The starting design is a 65-residue helical minibinder that rests its first two helices against a putative ArsR family transcriptional regulator from Longispora.

Target: MAEQTTPIQDPSVLKAVTHPLRMRLYGLLNTFGPSTASTLAERVDLAVAKVSYHLHQLARFGFVTEAPELARDGRERWWRAVPGGISWNEGDFPAGSEGRAISEAVTADTIRRRFQLLDDYLKSQDAWSEEWRDAAWSTNGRIRVDRAELAEFTAELAELFRRWGARPVDETDDRQFVYLFAHAFPYVP

Starting binder: MTIEHSDKTRRLFAEAFELVAKKLEDDDGDEVTEALWEETMDALSNPDDDEAQKSLREALEKLRS

The predicted pose of the binder on its target:
């Protein structure tokens, strides 16, 4: 089995990897694929040394790894994300604990960022072509399911996201990054 | 009052986390922002330390102004 991440259960690991800059760098590696520390530093507008420090912290816990096989000369420091992602189960951390507080704060911040990205698009959508605006999609819905059926639904959706996300990144003229997110949860109407 | 103190501390931590995350998204993560991150983590790890809580509140007020 190739290297792969597992859900975090140690609150000290959770604290270390949820540093916002580390999460941002990790996200860039997932968006753009393997990248040099210099390229990442340009994207976040930080010194290469600062980026390298944070990448090494992520590597200590197995979330990224160096990819020296991609170097074209001896000075390039290539990095890639380890498959499996940064994840945890909030219920593994007792209520009132340090880990629970981190989980709650990161979740709230993640939701804020998701909706900020959507709001940014809506406020600037006239900068996109009519064809792109027409293709952009918004929906909502409800389903009536039991717990096992909800698990089936979420597994299918996760597989759809994985399949489309696994497509090669290339630079064809009209491809754009499209941001996707979904939340499925029980509620009382 | 213990529940109120815990809720206040939890809200302070969540607020600080959000502000540091936003600053780090927009800026180069200067020394002030990194220091605020460290104070946030210290306050989280020491919920009964009045000095840690006070330092975080003061740092947040500076960042907001």
């Amino acid at each position: 089995m190739a290297e792969q991440t597992t859900p975090i259960q140690d609150p000290s690991v959770l604290k270390a990897v949820t540093h916002p800059l580390r999460m941002r760098l990790y996200g860039l590696l997932n968006t753009f694929g393997p990248s040099t520390a210099s390229t990442l530093a340009e994207r976040v507008d930080l010194a290469v040394a600062k980026v390298s420090y944070h990448l090494h912290q992520l590597a200590r816990f197995g979330f990224v790894t160096e990819a020296p096989e991609l170097a074209r000369d001896g000075r390039e420091r290539w990095w890639r994300a380890v498959p499996g992602g940064i994840s945890w189960n909030e219920g593994d951390f007792p209520a009132g604990s340090e880990g629970r507080a981190i989980s709650e704060a990161v979740t709230a911040d993640t939701i804020r960022r998701r909706f900020q990205l959507l709001d940014d698009y809506l406020k600037s959508q006239d900068a996109w072509s009519e064809e792109w605006r027409d293709a952009a999609w918004s929906t909502n819905g409800r389903i009536r399911v039991d717990r096992a059926e909800l698990a089936e639904f979420t597994a299918e959706l996760a597989e759809l996201f994985r399949r489309w996300g696994a497509r090669p990144v290339d630079e064809t003229d009209d491809r754009q990054f499209v941001y996707l997110f979904a939340h499925a949860f029980p509620y009382v109407p | 009052m213990t529940i109120e103190h815990s809720d206040k501390t939890r809200r302070l931590f969540a607020e600080a986390f959000e502000l540091v995350a936003k600053k780090l998204e927009d800026d180069d993560g200067d020394e002030v922002t990194e220091a605020l991150w460290e104070e946030t983590m210290d306050a989280l790890s020491n919920p009964d330390d009045d000095e840690a809580q006070k330092s975080l509140r003061e740092a947040l007020e500076k960042l907001r102004s």

The binder's F13, F17 and W37 cover a patch that includes target P20, I102 and A105, while its E18 and E25 pair with target arginines. All structures and binding effects here are computed, not measured. Each trial alters the best design so far, called the parent.

The first trial changes F to V at position 17 and S to K at position 45, and the predicted bond with the target is weaker than the parent's. Binder F17 lay against target P20, A105, V106 and D109, while binder S45 hydrogen-bonded to target K15 and E98. The variant cannot be placed reliably, but valine probably underfills the patch, and lysine may repel K15.

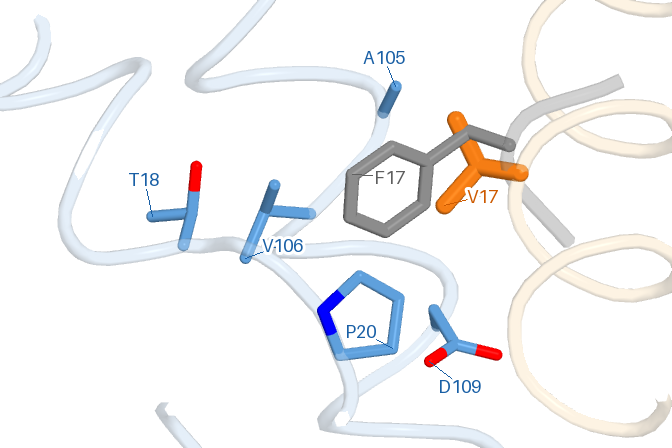
F to V at position 17 near target P20, A105 and V106, with the old side chain gray, the new one orange and target residues blue. Dashes in these pictures mark polar contacts in a single prediction; the description keeps to bonds found in a majority of the models.

Next, A to T at position 14 is predicted to be neutral for binding. Both side chains only graze target A105, so threonine's extra bulk seems to add little.

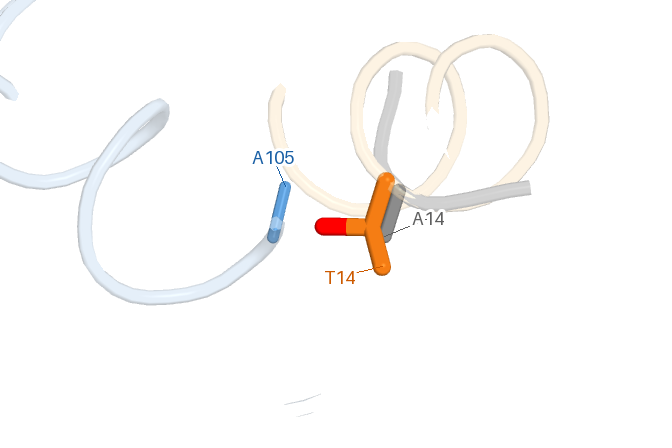
A to T at position 14, beside target A105.

With F to Y at position 13 and A to V at position 21, computed binding decreases. Binder F13 rested on target I102 and A105, and binder A21 on target P20. Either enlargement could crowd a snug fit, though no dependable pose emerges to show it.

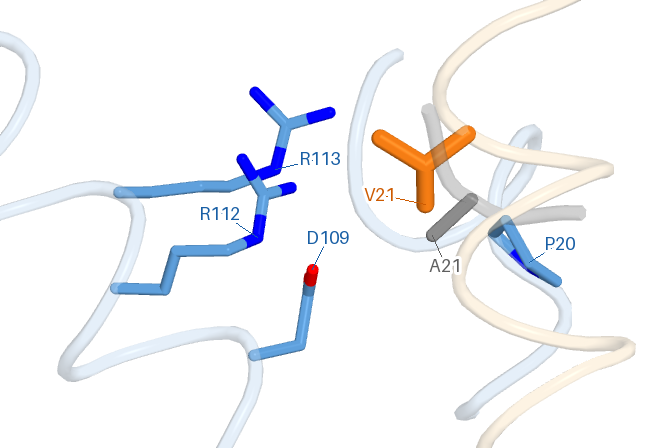
A to V at position 21, with target P20, D109, R112 and R113.

Trying L to N at position 24 hurts predicted binding. The leucine leaned on target P20 and made a backbone hydrogen bond to target R24. The new arrangement is uncertain, but polar asparagine is probably a poor cover for proline's hydrocarbon ring.

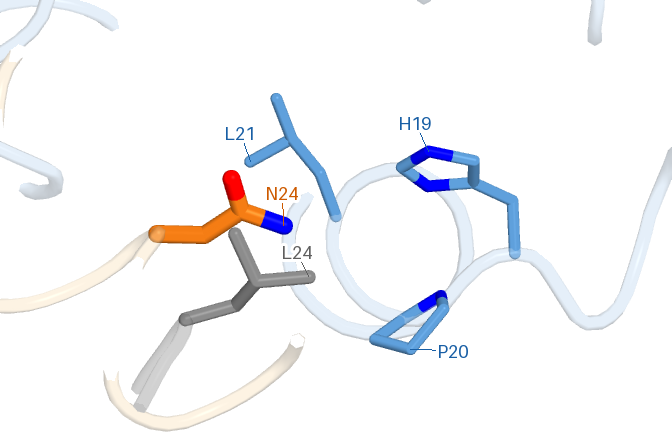
L to N at position 24, near target H19, P20 and L21.

Carrying D to T at position 30 and W to T at position 37, the binder is expected to bind worse than the parent. Its D30 only brushed target K50, whereas W37 spread across target T18, H19 and P20. Losing that broad ring is the likelier cause, though the substitutions come together and leave no trustworthy pose.

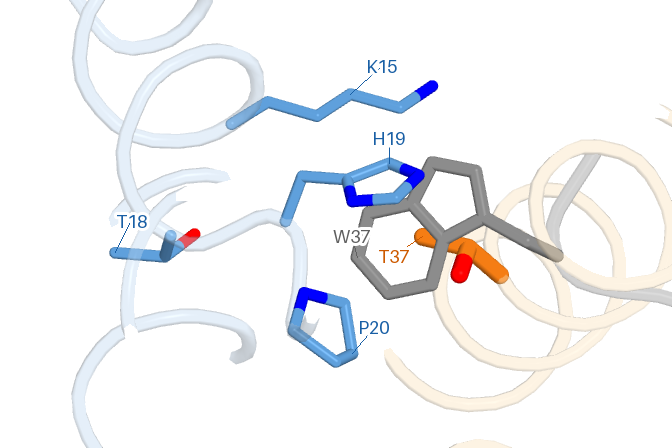
W to T at position 37, with target K15, T18, H19 and P20.

In the variant with E to V at position 18 and A to L at position 21, the modelled bond is weaker. Valine cannot keep binder E18's salt bridge to target R112, and leucine may be too large beside target P20. The placement is too uncertain to confirm either idea.

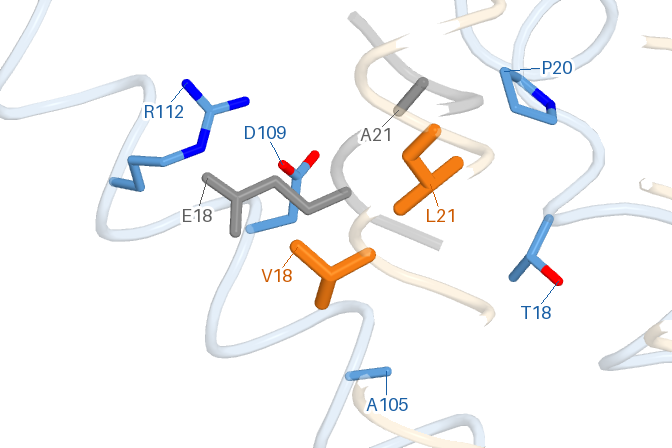
E to V at position 18 and A to L at position 21, near target P20 and R112.

Applied together, E to I at position 18 and E to D at position 34 are predicted to benefit binding. Isoleucine gives up the salt bridge to target R112 but nestles against A108, D109 and R112. On the binder's second helix, position 34 trades a hydrogen bond to target H19 for a salt bridge with K50. Binder A14 also settles onto target A105. Broader packing or the new charge pair could explain the gain, and both substitutions carry forward.

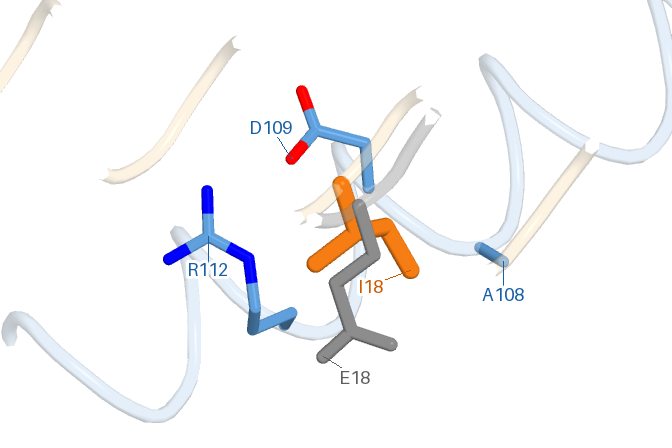
E to I at position 18, beside target A108, D109 and R112.

For T to E at position 2 and D to G at position 27, computed binding increases. Position 2 has no lasting target contact either way. The binder's loop residue D27 pressed against target D45, acid against acid, so glycine plausibly relieves repulsion, although it is not tested alone. Binder R10 gains contact with target A101, while binder L24 loses its backbone hydrogen bond. This variant becomes the parent.

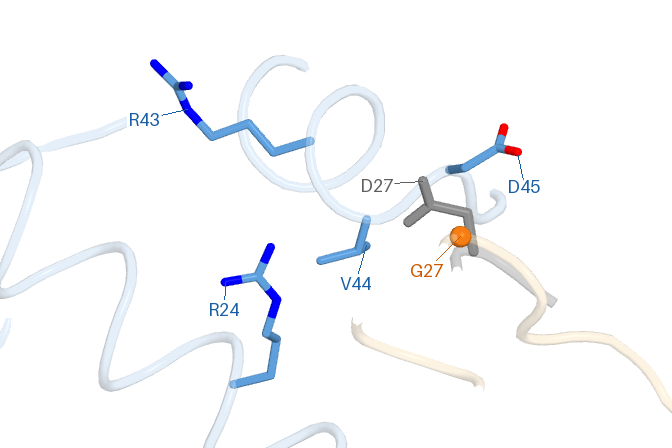
D to G at position 27, near target V44 and D45.

Combining E to T at position 4 with I to K at position 18 hurts predicted binding badly. The threonine merely skims target G96. The lysine abandons isoleucine's packing on target A108 and D109 and lies against R112, where a positive charge is probably unwelcome.

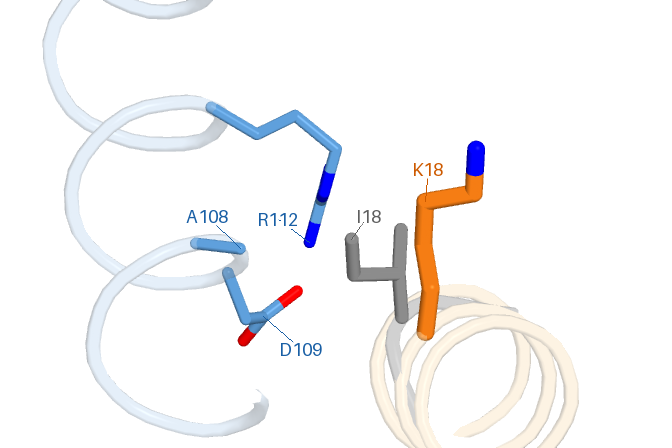
I to K at position 18, with target A108, D109 and R112.

Carrying F to Y at position 17, the binder is predicted to bind better than the parent. The ring keeps its contacts with target P20, A105, V106 and D109, and now also touches T18 and hydrogen-bonds to its backbone. The added hydroxyl appears to find a polar partner at no cost to packing. Binder G29 also makes a backbone hydrogen bond to target K50. The tyrosine is kept.

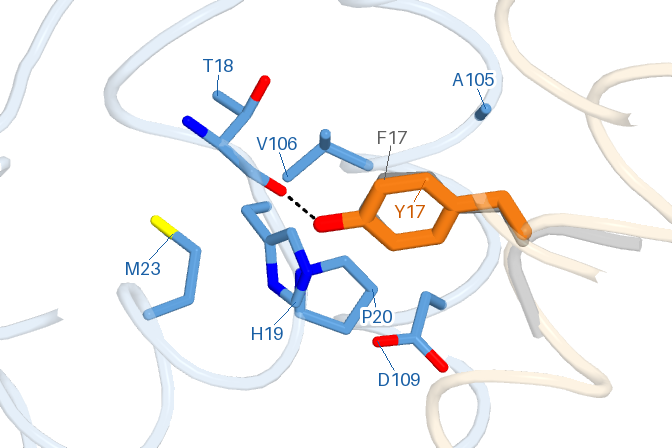
F to Y at position 17, among target T18, P20, A105, V106 and D109.

With F to N at position 13 and L to I at position 44, the modelled bond is far weaker. Binder F13 covered target A101, I102 and A105, while asparagine holds on to nothing. Residue 44 shifts from target E98 toward those same residues, but apparently cannot replace the ring.

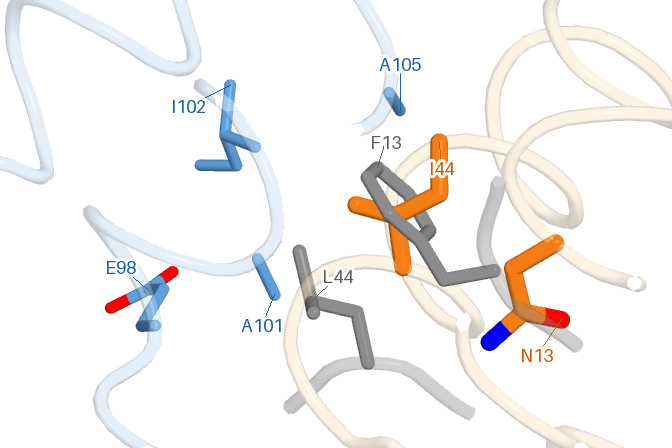
F to N at position 13 and L to I at position 44, near target E98, A101, I102 and A105.

On the binder's third helix, L to I at position 60 is predicted to be neutral. Neither side chain makes steady contact with the target, which fits the result.

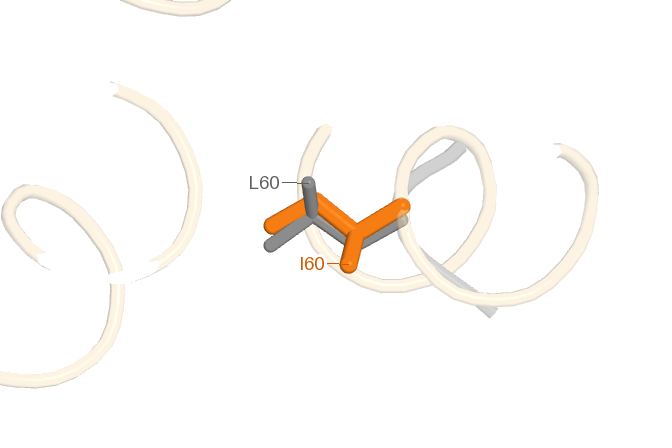
L to I at position 60, with no target residue close enough to draw.

For I to R at position 18 and E to I at position 25, computed binding drops sharply. Arginine loses the packing on target A108 and D109 and puts positive charge beside R112. Isoleucine at 25 touches target R24 and R113 but forfeits glutamate's salt bridges to R112 and R113. Both substitutions seem ill suited to this arginine-rich edge.

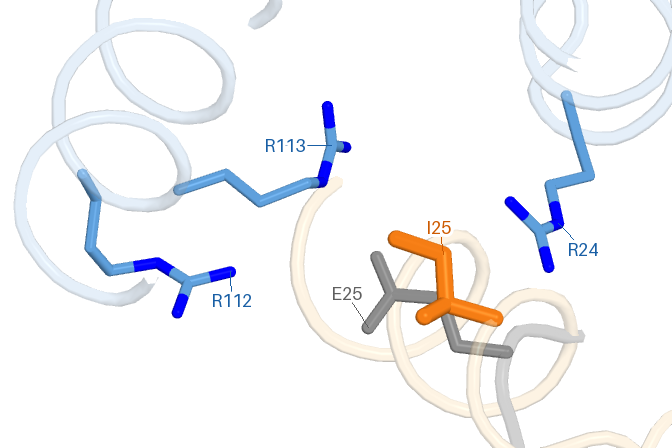
E to I at position 25, beside target R24, R112 and R113.

Pairing F to V at position 13 with D to H at position 34 greatly hurts predicted binding. Valine scarcely reaches target A101 and A105, and histidine replaces the salt bridge to target K50 with glancing contacts. Either loss could be responsible.

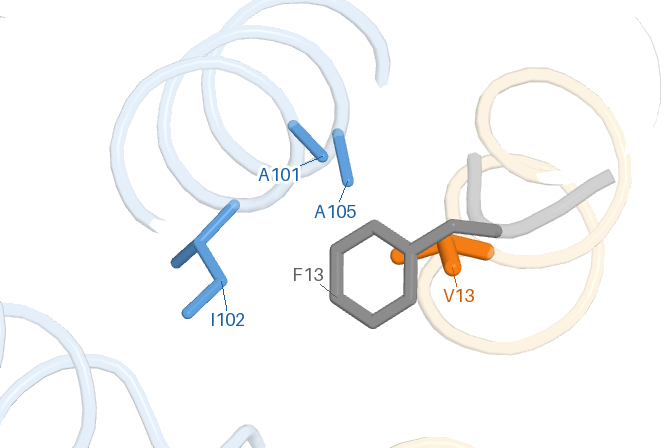
F to V at position 13, near target A101, I102 and A105.

Carrying K to M at position 22, the binder is expected to bind like the parent. Both side chains lie along target R112, suggesting that a long chain matters more here than its charge.

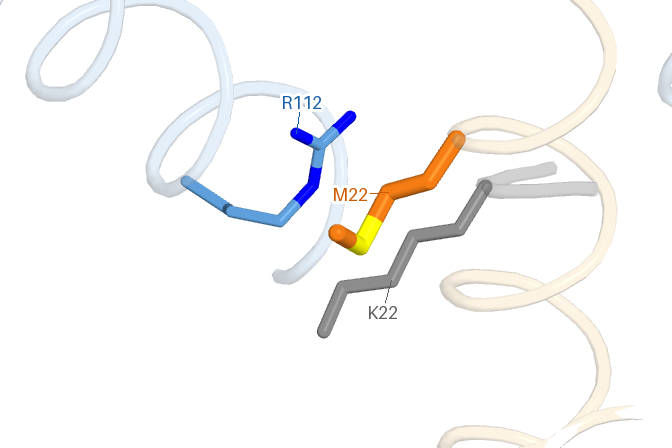
K to M at position 22, beside target R112.

With A to P at position 14 and Y to S at position 17, the predicted bond is far weaker. Proline may disrupt the binder's first helix where A14 met target A105, and serine is too small to reproduce tyrosine's packing. No reliable pose remains to tell these explanations apart.

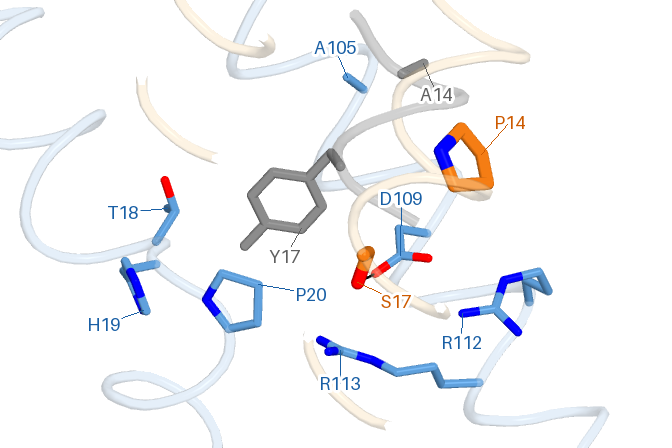
A to P at position 14 and Y to S at position 17, near target T18, P20 and A105.

The best design carries T to E at position 2, F to Y at 17, E to I at 18, D to G at 27 and E to D at 34. It is predicted to bind far better than the start, with a confidently modelled interface.

Final binder: MEIEHSDKTRRLFAEAYILVAKKLEDGDGDEVTDALWEETMDALSNPDDDEAQKSLREALEKLRS

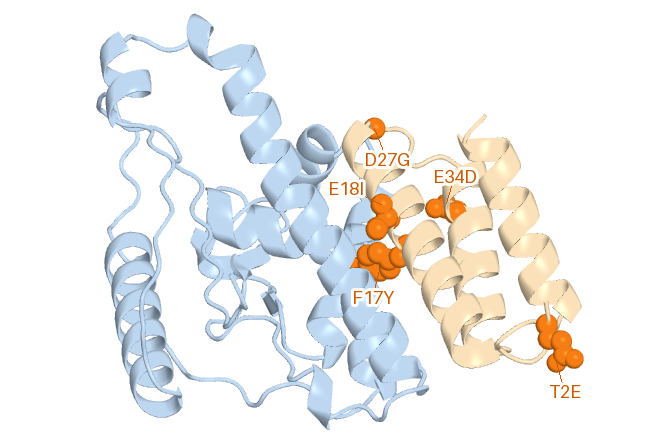
The final complex, with the target pale blue, the binder pale orange and side chains that differ from the start as orange spheres.

For this target, the predictions favor an aromatic core: binder F13 on target I102 and A105, binder W37 on target H19 and P20, and binder Y17 between them, reaching the backbone of target T18. Around it, they favor nonpolar binder residues, with I18 on target A108 and D109, and a small A21 and a larger L24 on target P20. At the rim, binder E25 suits target R112 and R113, and binder D34 suits target K50.

The predictions discourage shrinking the aromatics, placing positive charge at binder position 18, or leaving an acid beside target D45. Only the preferences for Y17 and L24 rest on single substitutions, so the others are more tentative.